Mutating a minibinder against a hydrogenase maturation protease

The target is the hydrogenase maturation protease from Thermodesulfatator.

Target sequence: MNKKTILIGIGNPYLQDDRAGLVVVSRLREMSCPWDLEELYTTGLEVLDKIRGYDEAIIIDAAQWGKEPGTIIELSGEDLRLPHVSSVNTHAMTLGHIIEVGYVAFPEEMPKKLTAYLIEAEKLDEFSYEMSPRVKTAIEKLVSFLEKRWKT

Starting binder sequence: MEDEYEELFEELKSFEAMKDDEEARRAFLRYLRRLAEENGGSNPRFRKFIELLIRLVELFAREQ

Predicted structure:
């Protein structure tokens, strides 16, 4: 009931499908989401500053795992810290390492539950606001799923 | 900030802004390795933290 949740969308606001995490945040803000919502423009150490003090953290980012574009990949904080979480996605590997640093350095302040949702990107090769249809569809599916979580 | 974890974390964030500078990276790694040696026997958790930072700094270099 008094659980404190933050959701962070990570992405490059100028790079096509790499905007996906930021678009999820925008959509949730329009829907009166009760969680704290943050946008970050790189996968970096500021993630720890944002999630410390929360009971739960949710991270949204784009991925290049070689799955079908628009696939939504769910990883726990434990999954992210595995040594070989996808060699083709440096965001997930960097994020996992950052998360481990946080749990070693600030164990009582780190969230008890951490989940990442990665959206497989299709277009990442031009500076543009355009997003592929399959990623747009995935964003709406994820937004719907998240809405059901905070309403339960 | 009196917590040694917080102080070193702030230093790491300052380095992150310069992560593409190879000379800065080498200097920061030498600094971290010295800290690990100085703290190896007396503070195992802080030494582990430093070792994770070293690996993170090395990972930042591979992104380029």
């Amino acid at each position: 009931m008094n659980k404190k949740t933050i959701l962070i969308g990570i992405g490059n606001p100028y790079l096509q499908d790499d905007r996906a995490g930021l678009v999820v945040v925008s959509r949730l803000r329009e829907m009166s989401c009760p969680w704290d919502l943050e946008e970050l423009y790189t996968t970096g150490l500021e993630v720890l500053d944002k999630i410390r003090g929360y009971d739960e953290a949710i991270i949204i980012d784009a991925a290049q795992w070689g799955k079908e574009p628009g696939t939504i990949i769910e990883l726990s904080g434990e999954d992210l810290r595995l040594p070989h979480v996808s060699s083709v996605n440096t965001h997930a590997m960097t994020l996992g390492h950052i998360i481990e640093v946080g749990y070693v350095a600030f164990p009582e302040e780190m969230p008890k539950k951490l989940t990442a949702y990665l959206i497989e990107a299709e277009k990442l090769d031009e500076f543009s606001y355009e997003m592929s249809p399959r990623v747009k569809t995935a964003i709406e599916k994820l937004v719907s799923f998240l809405e059901k979580r905070w309403k339960t | 900030m009196e917590d040694e974890y917080e102080e070193l974390f702030e230093e790491l964030k300052s380095f992150e802004a310069m992560k593409d500078d190879e000379e800065a990276r080498r200097a920061f790694l030498r600094y971290l390795r010295r800290l690990a040696e100085e703290n190896g026997g007396s503070n195992p958790r802080f030494r582990k933290f430093i070792e994770l930072l070293i690996r993170l700094v090395e990972l930042f270099a591979r992104e380029q």

Every structure and outcome here is a computed prediction, not a laboratory measurement.

The first mutant combines E16S and L52F. In the starting binder, our initial parent, Glu16 touches the target's Leu45 and hydrogen-bonds to its backbone, while Leu52 rests against the target's Glu100, Val101 and Val104. Predicted binding is greatly diminished, and the mutant cannot be placed reliably on the target. Serine may be too short for the hydrogen bond, or phenylalanine too bulky for its site.

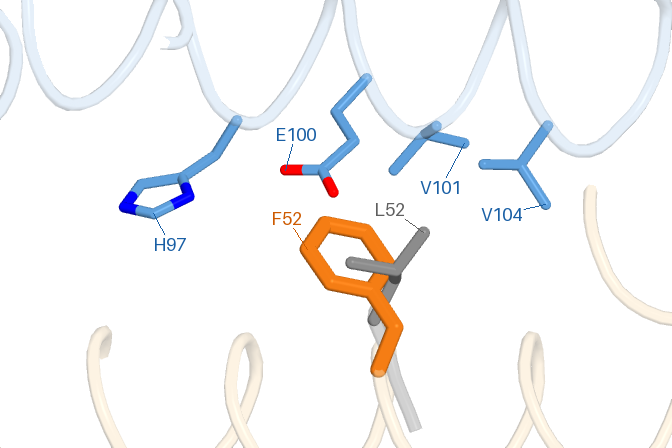
L52F beside the target's His97, Glu100, Val101 and Val104, with the old side chain gray, the new one orange and target residues blue. Each close-up shows one of several predicted models, with close polar atoms joined by dashes; the discussion ignores those that don't recur across predictions.

R45V replaces a binder arginine that hydrogen-bonds to the backbone of the target's Val104 and Ala105 and touches Pro107. Predicted binding trails the parent's, with no dependable bound structure. Valine has neither arginine's reach nor its side-chain donors, so losing those bonds is the likely cause.

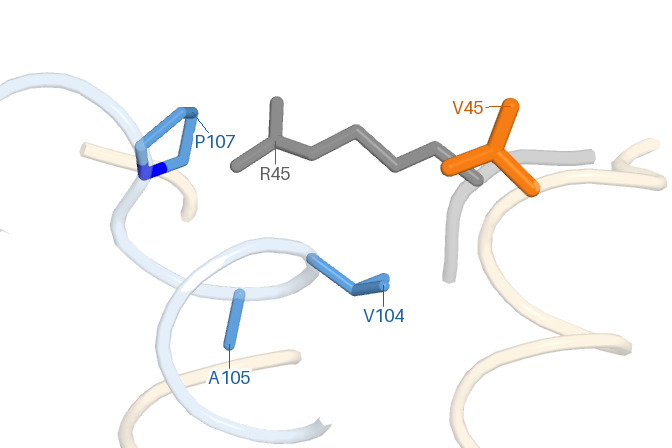
R45V near the target's Val104, Ala105 and Pro107.

Next come R45W, L52M, R55N and E63H. Besides Arg45 and Leu52, they replace Arg55, which lies against the target's His97, and Glu63, which hydrogen-bonds to its Thr94. Think of this set as a predicted downgrade. The binding mode is uncertain, and although losing Arg45 is a plausible cause, any of the four could contribute.

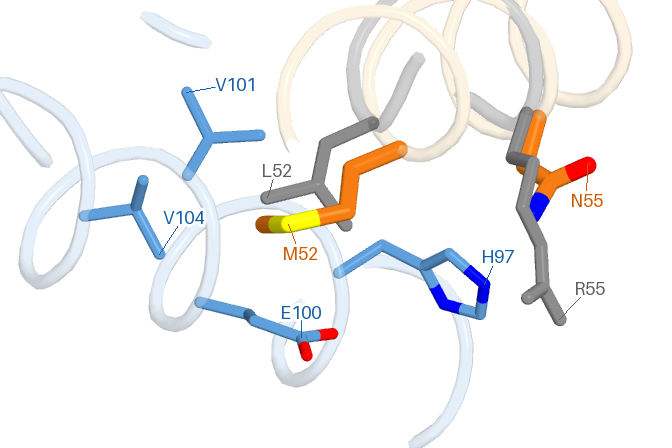
L52M and R55N with the target's His97, Glu100, Val101 and Val104.

Y5W and R55N alter the binder's first and third helices, where Tyr5 touches the target's Ala105 and Arg55 its His97. The binder's modelled hold loosens. Trp5 reaches Val104 as well as Ala105, Asn55 still meets His97, and the binder's Phe60 gains contact with the target's Leu45. However, the binder's Glu6 now sits near the target's Glu109, and repulsion may offset the added packing.

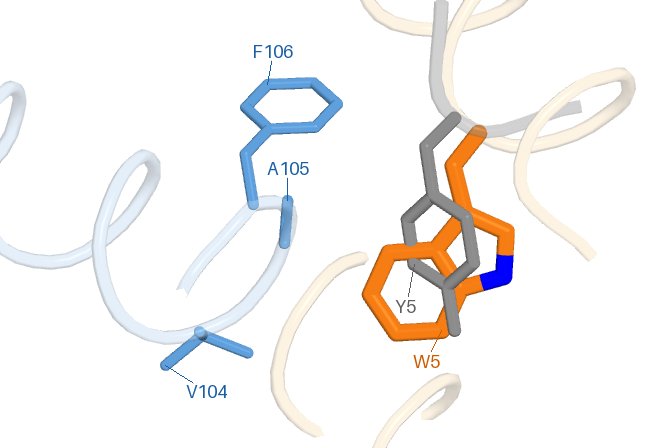
Y5W beside the target's Val104, Ala105 and Phe106.

Here L12K, R55L, L56M and E63L are examined. The binder's Leu12 and Leu56 contact the target's Leu45 and Ile98, respectively, while Arg55 and Glu63 meet its His97 and Thr94. Predicted binding falls sharply, and no trustworthy placement emerges. A charged lysine against nonpolar Leu45 is one suspect among the four mutations.

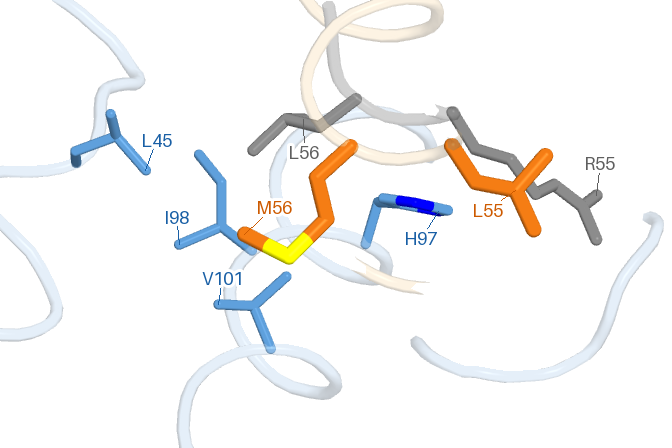
L56M and R55L, with the mutant superimposed on the parent's pose, near the target's Leu45, His97, Ile98 and Val101.

F9Y adds a hydroxyl to a binder ring nestled among the target's Leu45, Leu48 and Phe106. Predicted binding surpasses the parent's, and this mutant becomes the new parent. Tyr9 keeps the nonpolar contacts, also touches the target's Asp49, and hydrogen-bonds to both Asp49 and the Leu45 backbone. Tyrosine probably suits this spot because its ring covers a greasy patch while its hydroxyl finds partners at the polar edge.

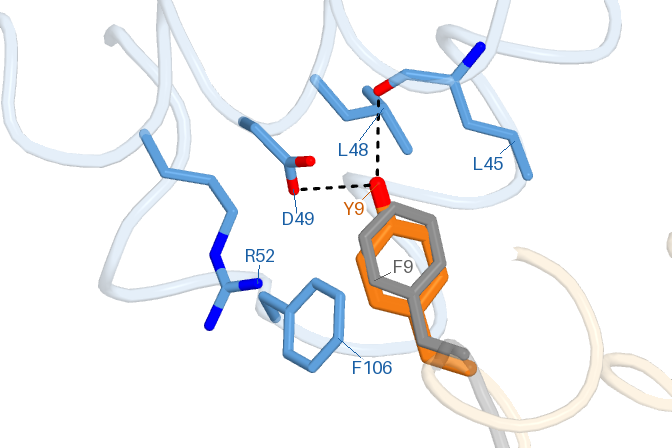
F9Y among the target's Leu45, Leu48, Asp49, Arg52 and Phe106.

Y9K and R55F replace that tyrosine and Arg55, which in this parent only grazes the target's His97. The pair is a predicted step down. Lys9 forms a salt bridge with the target's Asp49 and still touches Phe106, but it leaves Leu45 and Leu48 and approaches the positive Arg52. The binder's Glu6 and Glu10 also end up near the negative Asp49. Phe55 settles against His97 and the binder's Tyr5 reaches Phe106, yet these gains apparently cannot repay the lost ring and the repulsions.

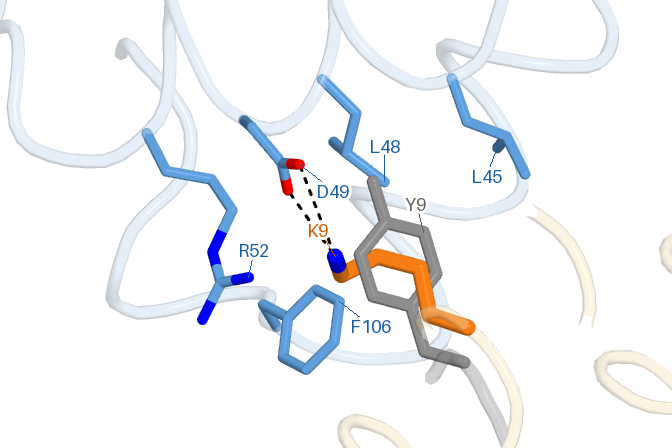
Y9K among the target's Leu45, Leu48, Asp49, Arg52 and Phe106.

K48F, L53M, R55N and L59N all fall on the binder's third helix. Lys48 forms a salt bridge with the target's Glu100 and touches Val104, Leu53 meets Val101, Arg55 skims His97, and Leu59 lies against Met93 and His97. The predicted hold loosens greatly, leaving the binder's position unresolved. Removing a salt bridge and making a nonpolar contact polar could both be costly.

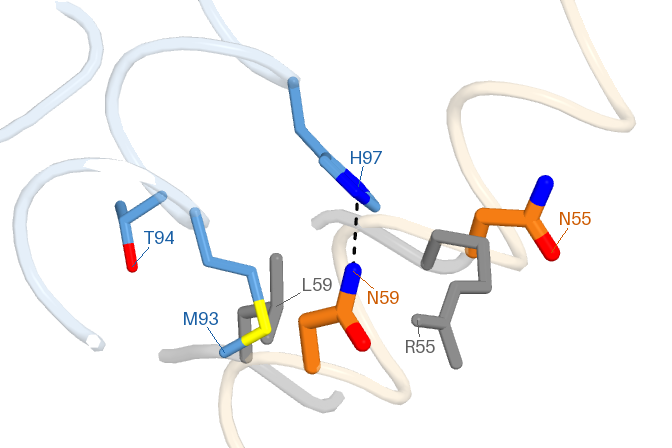
L59N and R55N near the target's Met93, Thr94 and His97.

Consider Y5F, L12K, E16R and R45A. In the parent, Tyr5 touches the target's Ala105, Leu12 and Glu16 meet its Leu45, and both Glu16 and Arg45 hydrogen-bond to its backbone. Predicted binding is much diminished, without a credible bound arrangement. The mutant plausibly suffers from losing both backbone anchors while placing positive charges beside Leu45.

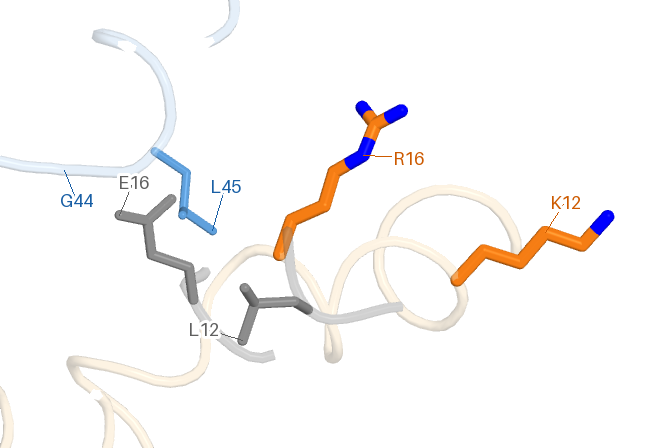
E16R and L12K, with the mutant superimposed on the parent's pose, near the target's Gly44 and Leu45.

Another mutant carries E6D, R45I, R55I and L59H. The parent's Glu6 forms a salt bridge with the target's Arg52 and touches Phe106. Arg45 bonds to the target backbone, Arg55 brushes His97, and Leu59 covers Met93 and His97. Predicted binding trails far behind the parent's, and the placement is again unreliable. Isoleucine cannot make Arg45's bonds, and a shorter acid may miss Arg52, but the effects cannot be separated.

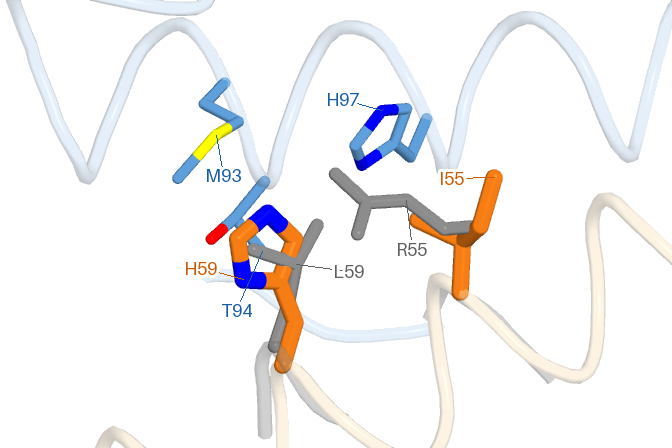
L59H and R55I near the target's Met93, Thr94 and His97.

E16D shortens by one carbon the binder side chain that touches the target's Leu45 and bonds to its backbone. Think of it as a predicted downgrade. Asp16 loses both interactions and lies near the target's Glu46, a like charge, although the binder's Leu56 picks up His97 and Val101 on the target. Since the charge is conserved, glutamate's length appears to be what lets it reach its partner.

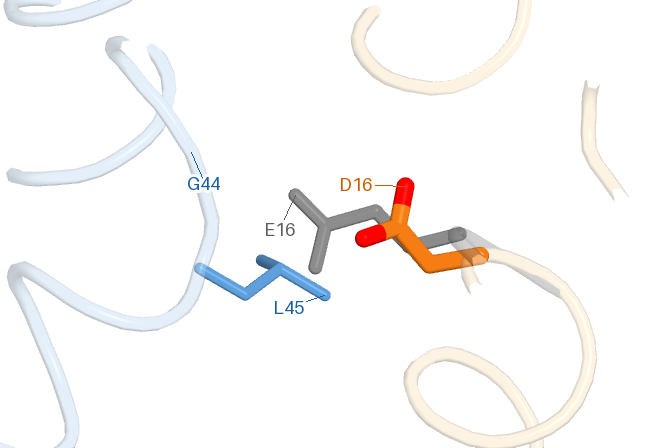
E16D beside the target's Gly44 and Leu45.

Now take Y5H, L52F, L56H and E63Q. On the target, the parent's Tyr5 contacts Ala105, Leu52 spans Glu100, Val101 and Val104, Leu56 meets Ile98, and Glu63 touches and bonds to Thr94. The modelled hold loosens markedly, and no clear binding mode remains. A polar histidine against Ile98 or crowding by Phe52 might be responsible, though neither is tested alone.

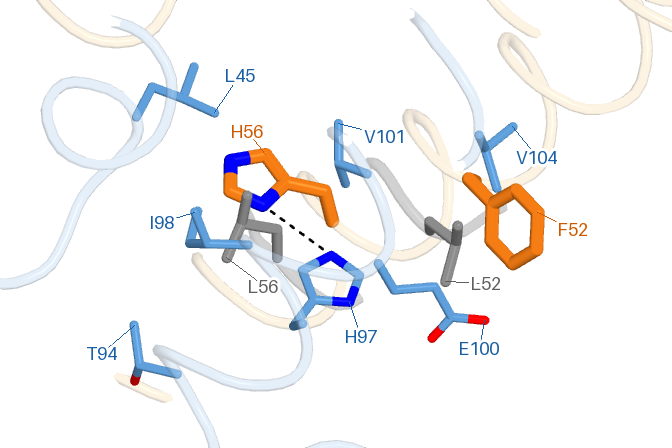
L52F and L56H with the target's Leu45, Thr94, His97, Ile98, Glu100, Val101 and Val104.

Here E16L, K48L, L59F and R62K are examined. The parent's Glu16 bonds to the target's Leu45 backbone, Lys48 pairs with Glu100, Leu59 contacts Met93 and His97, and Arg62 just brushes Met93. Predicted binding is diminished. Leu16 and Leu48 touch the target's Leu45 and Val104 but cannot make the polar bonds, Phe59 keeps only Met93, and Lys62 has no lasting partner. The binder also loses the bond from Arg45 to the Ala105 backbone, the bond from Glu63 to Thr94, and Leu56's contact with Ile98. Nonpolar contact alone seems a poor substitute for the original polar pairings.

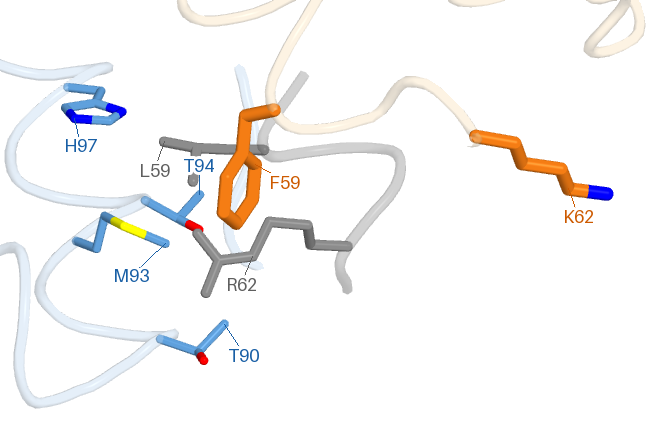
L59F and R62K near the target's Thr90, Met93, Thr94 and His97.

K48R exchanges one positive binder residue for another, where lysine pairs with the target's Glu100 and touches Val104. Predicted binding resembles the parent's, so the parent is kept. Arg48 preserves the salt bridge but not the Val104 contact, suggesting that the charge matters more than which side chain supplies it.

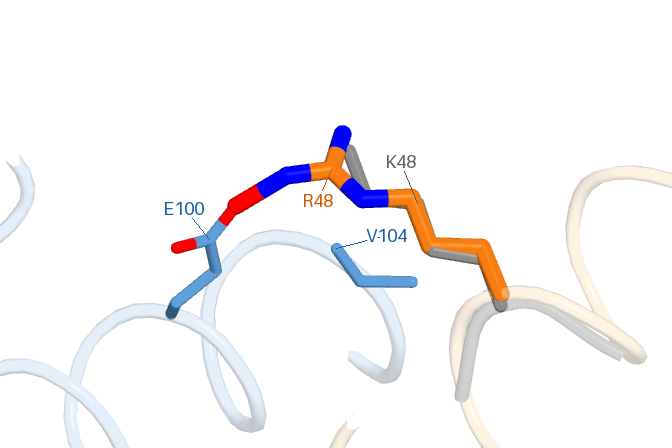
K48R beside the target's Glu100 and Val104.

L12F and L59I replace binder leucines that contact the target's Leu45 and its Met93 and His97, respectively. Think of the pair as a predicted upgrade, and both mutations pass into the new parent. Phe12 and Ile59 keep the same partners. Elsewhere, the binder's Tyr9 gains a bond to the target's Asp49 backbone, Lys13 presses against Asp49, and Leu56 reaches Leu45. The fit around Leu45 may be snugger, but neither mutation can be credited alone.

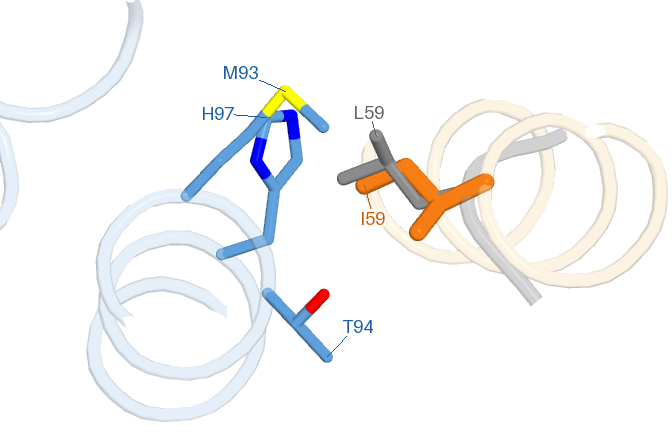
L59I beside the target's Met93, Thr94 and His97.

Y31K, K48R, F49L and F60W follow. Tyr31, on the binder's second helix, makes no lasting contact with the target. Lys48 meets the target's Glu100 and Val104, Phe49 covers its Val101 and Ala105, and Phe60 grazes its Thr43. The predicted hold tightens, and all four mutations are kept. Arg48 retains both partners, Leu49 keeps only Ala105, Trp60 skims Thr94, and Lys31 stays clear of the target. The binder loses Tyr9's bond to the Asp49 backbone and Leu56's contact with Leu45, while its Glu6 nears the target's Glu109. These contacts do not explain the gain. The approach to Glu109, also seen in the Y5W mutant, is evidently tolerable here.

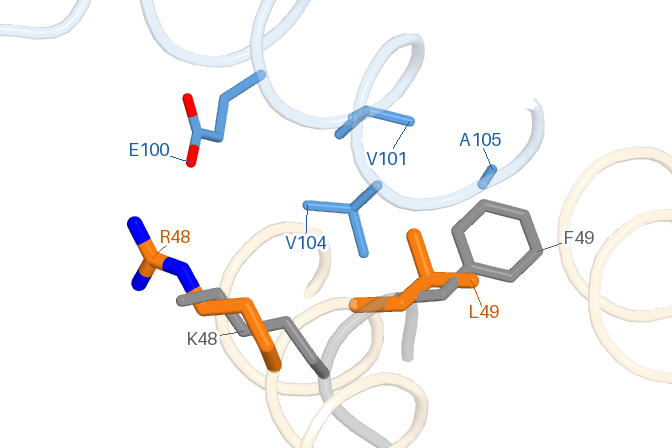
F49L and K48R with the target's Glu100, Val101, Val104 and Ala105.

This mutant is the best design overall, carrying F9Y, L12F, Y31K, K48R, F49L, L59I and F60W. It has a confidently modelled interface and is predicted to bind far better than the starting binder.

Final binder sequence: MEDEYEELYEEFKSFEAMKDDEEARRAFLRKLRRLAEENGGSNPRFRRLIELLIRLVEIWAREQ

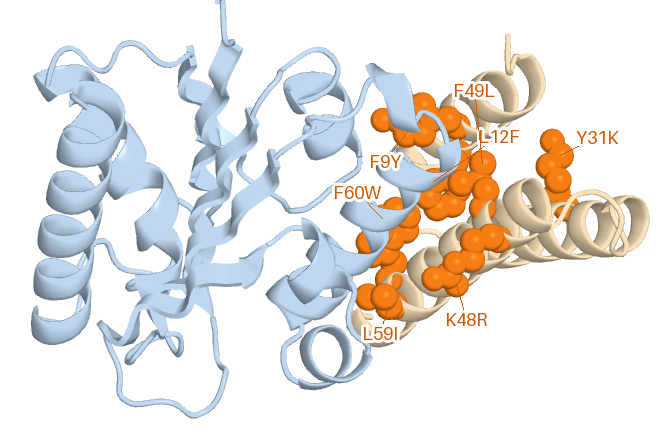
The final complex, with the target pale blue, the binder pale orange and the side chains that differ from the start as orange spheres.

Against this target, the predictions favor nonpolar packing bordered by polar groups with the right reach. On the binder's first helix, they favor tyrosine at position 9, covering the target's Leu45, Leu48 and Phe106 while bonding to Asp49 and the Leu45 backbone. Position 12 suits leucine or phenylalanine, and position 16 suits a glutamate long enough to reach that same backbone. The binder's Glu6 and Lys13 complement the target's Arg52 and Asp49, and its Tyr5 rests on Ala105.

On the binder's third helix, the predictions favor arginine at position 45 for the target's Val104 and Ala105 backbone, and lysine or arginine at 48 for its Glu100. Leucines at binder positions 49, 52, 53 and 56 and isoleucine at 59 cover the target helix from Met93 to Ala105, with the binder's Arg55 beside His97.

The clearest things to avoid, each tested alone, are shortening the binder's Glu16 and trading its Arg45 for a small nonpolar residue. Mutants with lysine at 9 or 12, phenylalanine at 52, polar residues at 56 or 59, a nonpolar residue at 48 or any tested replacement at 55 are also predicted to bind worse, though those mutations always come with others.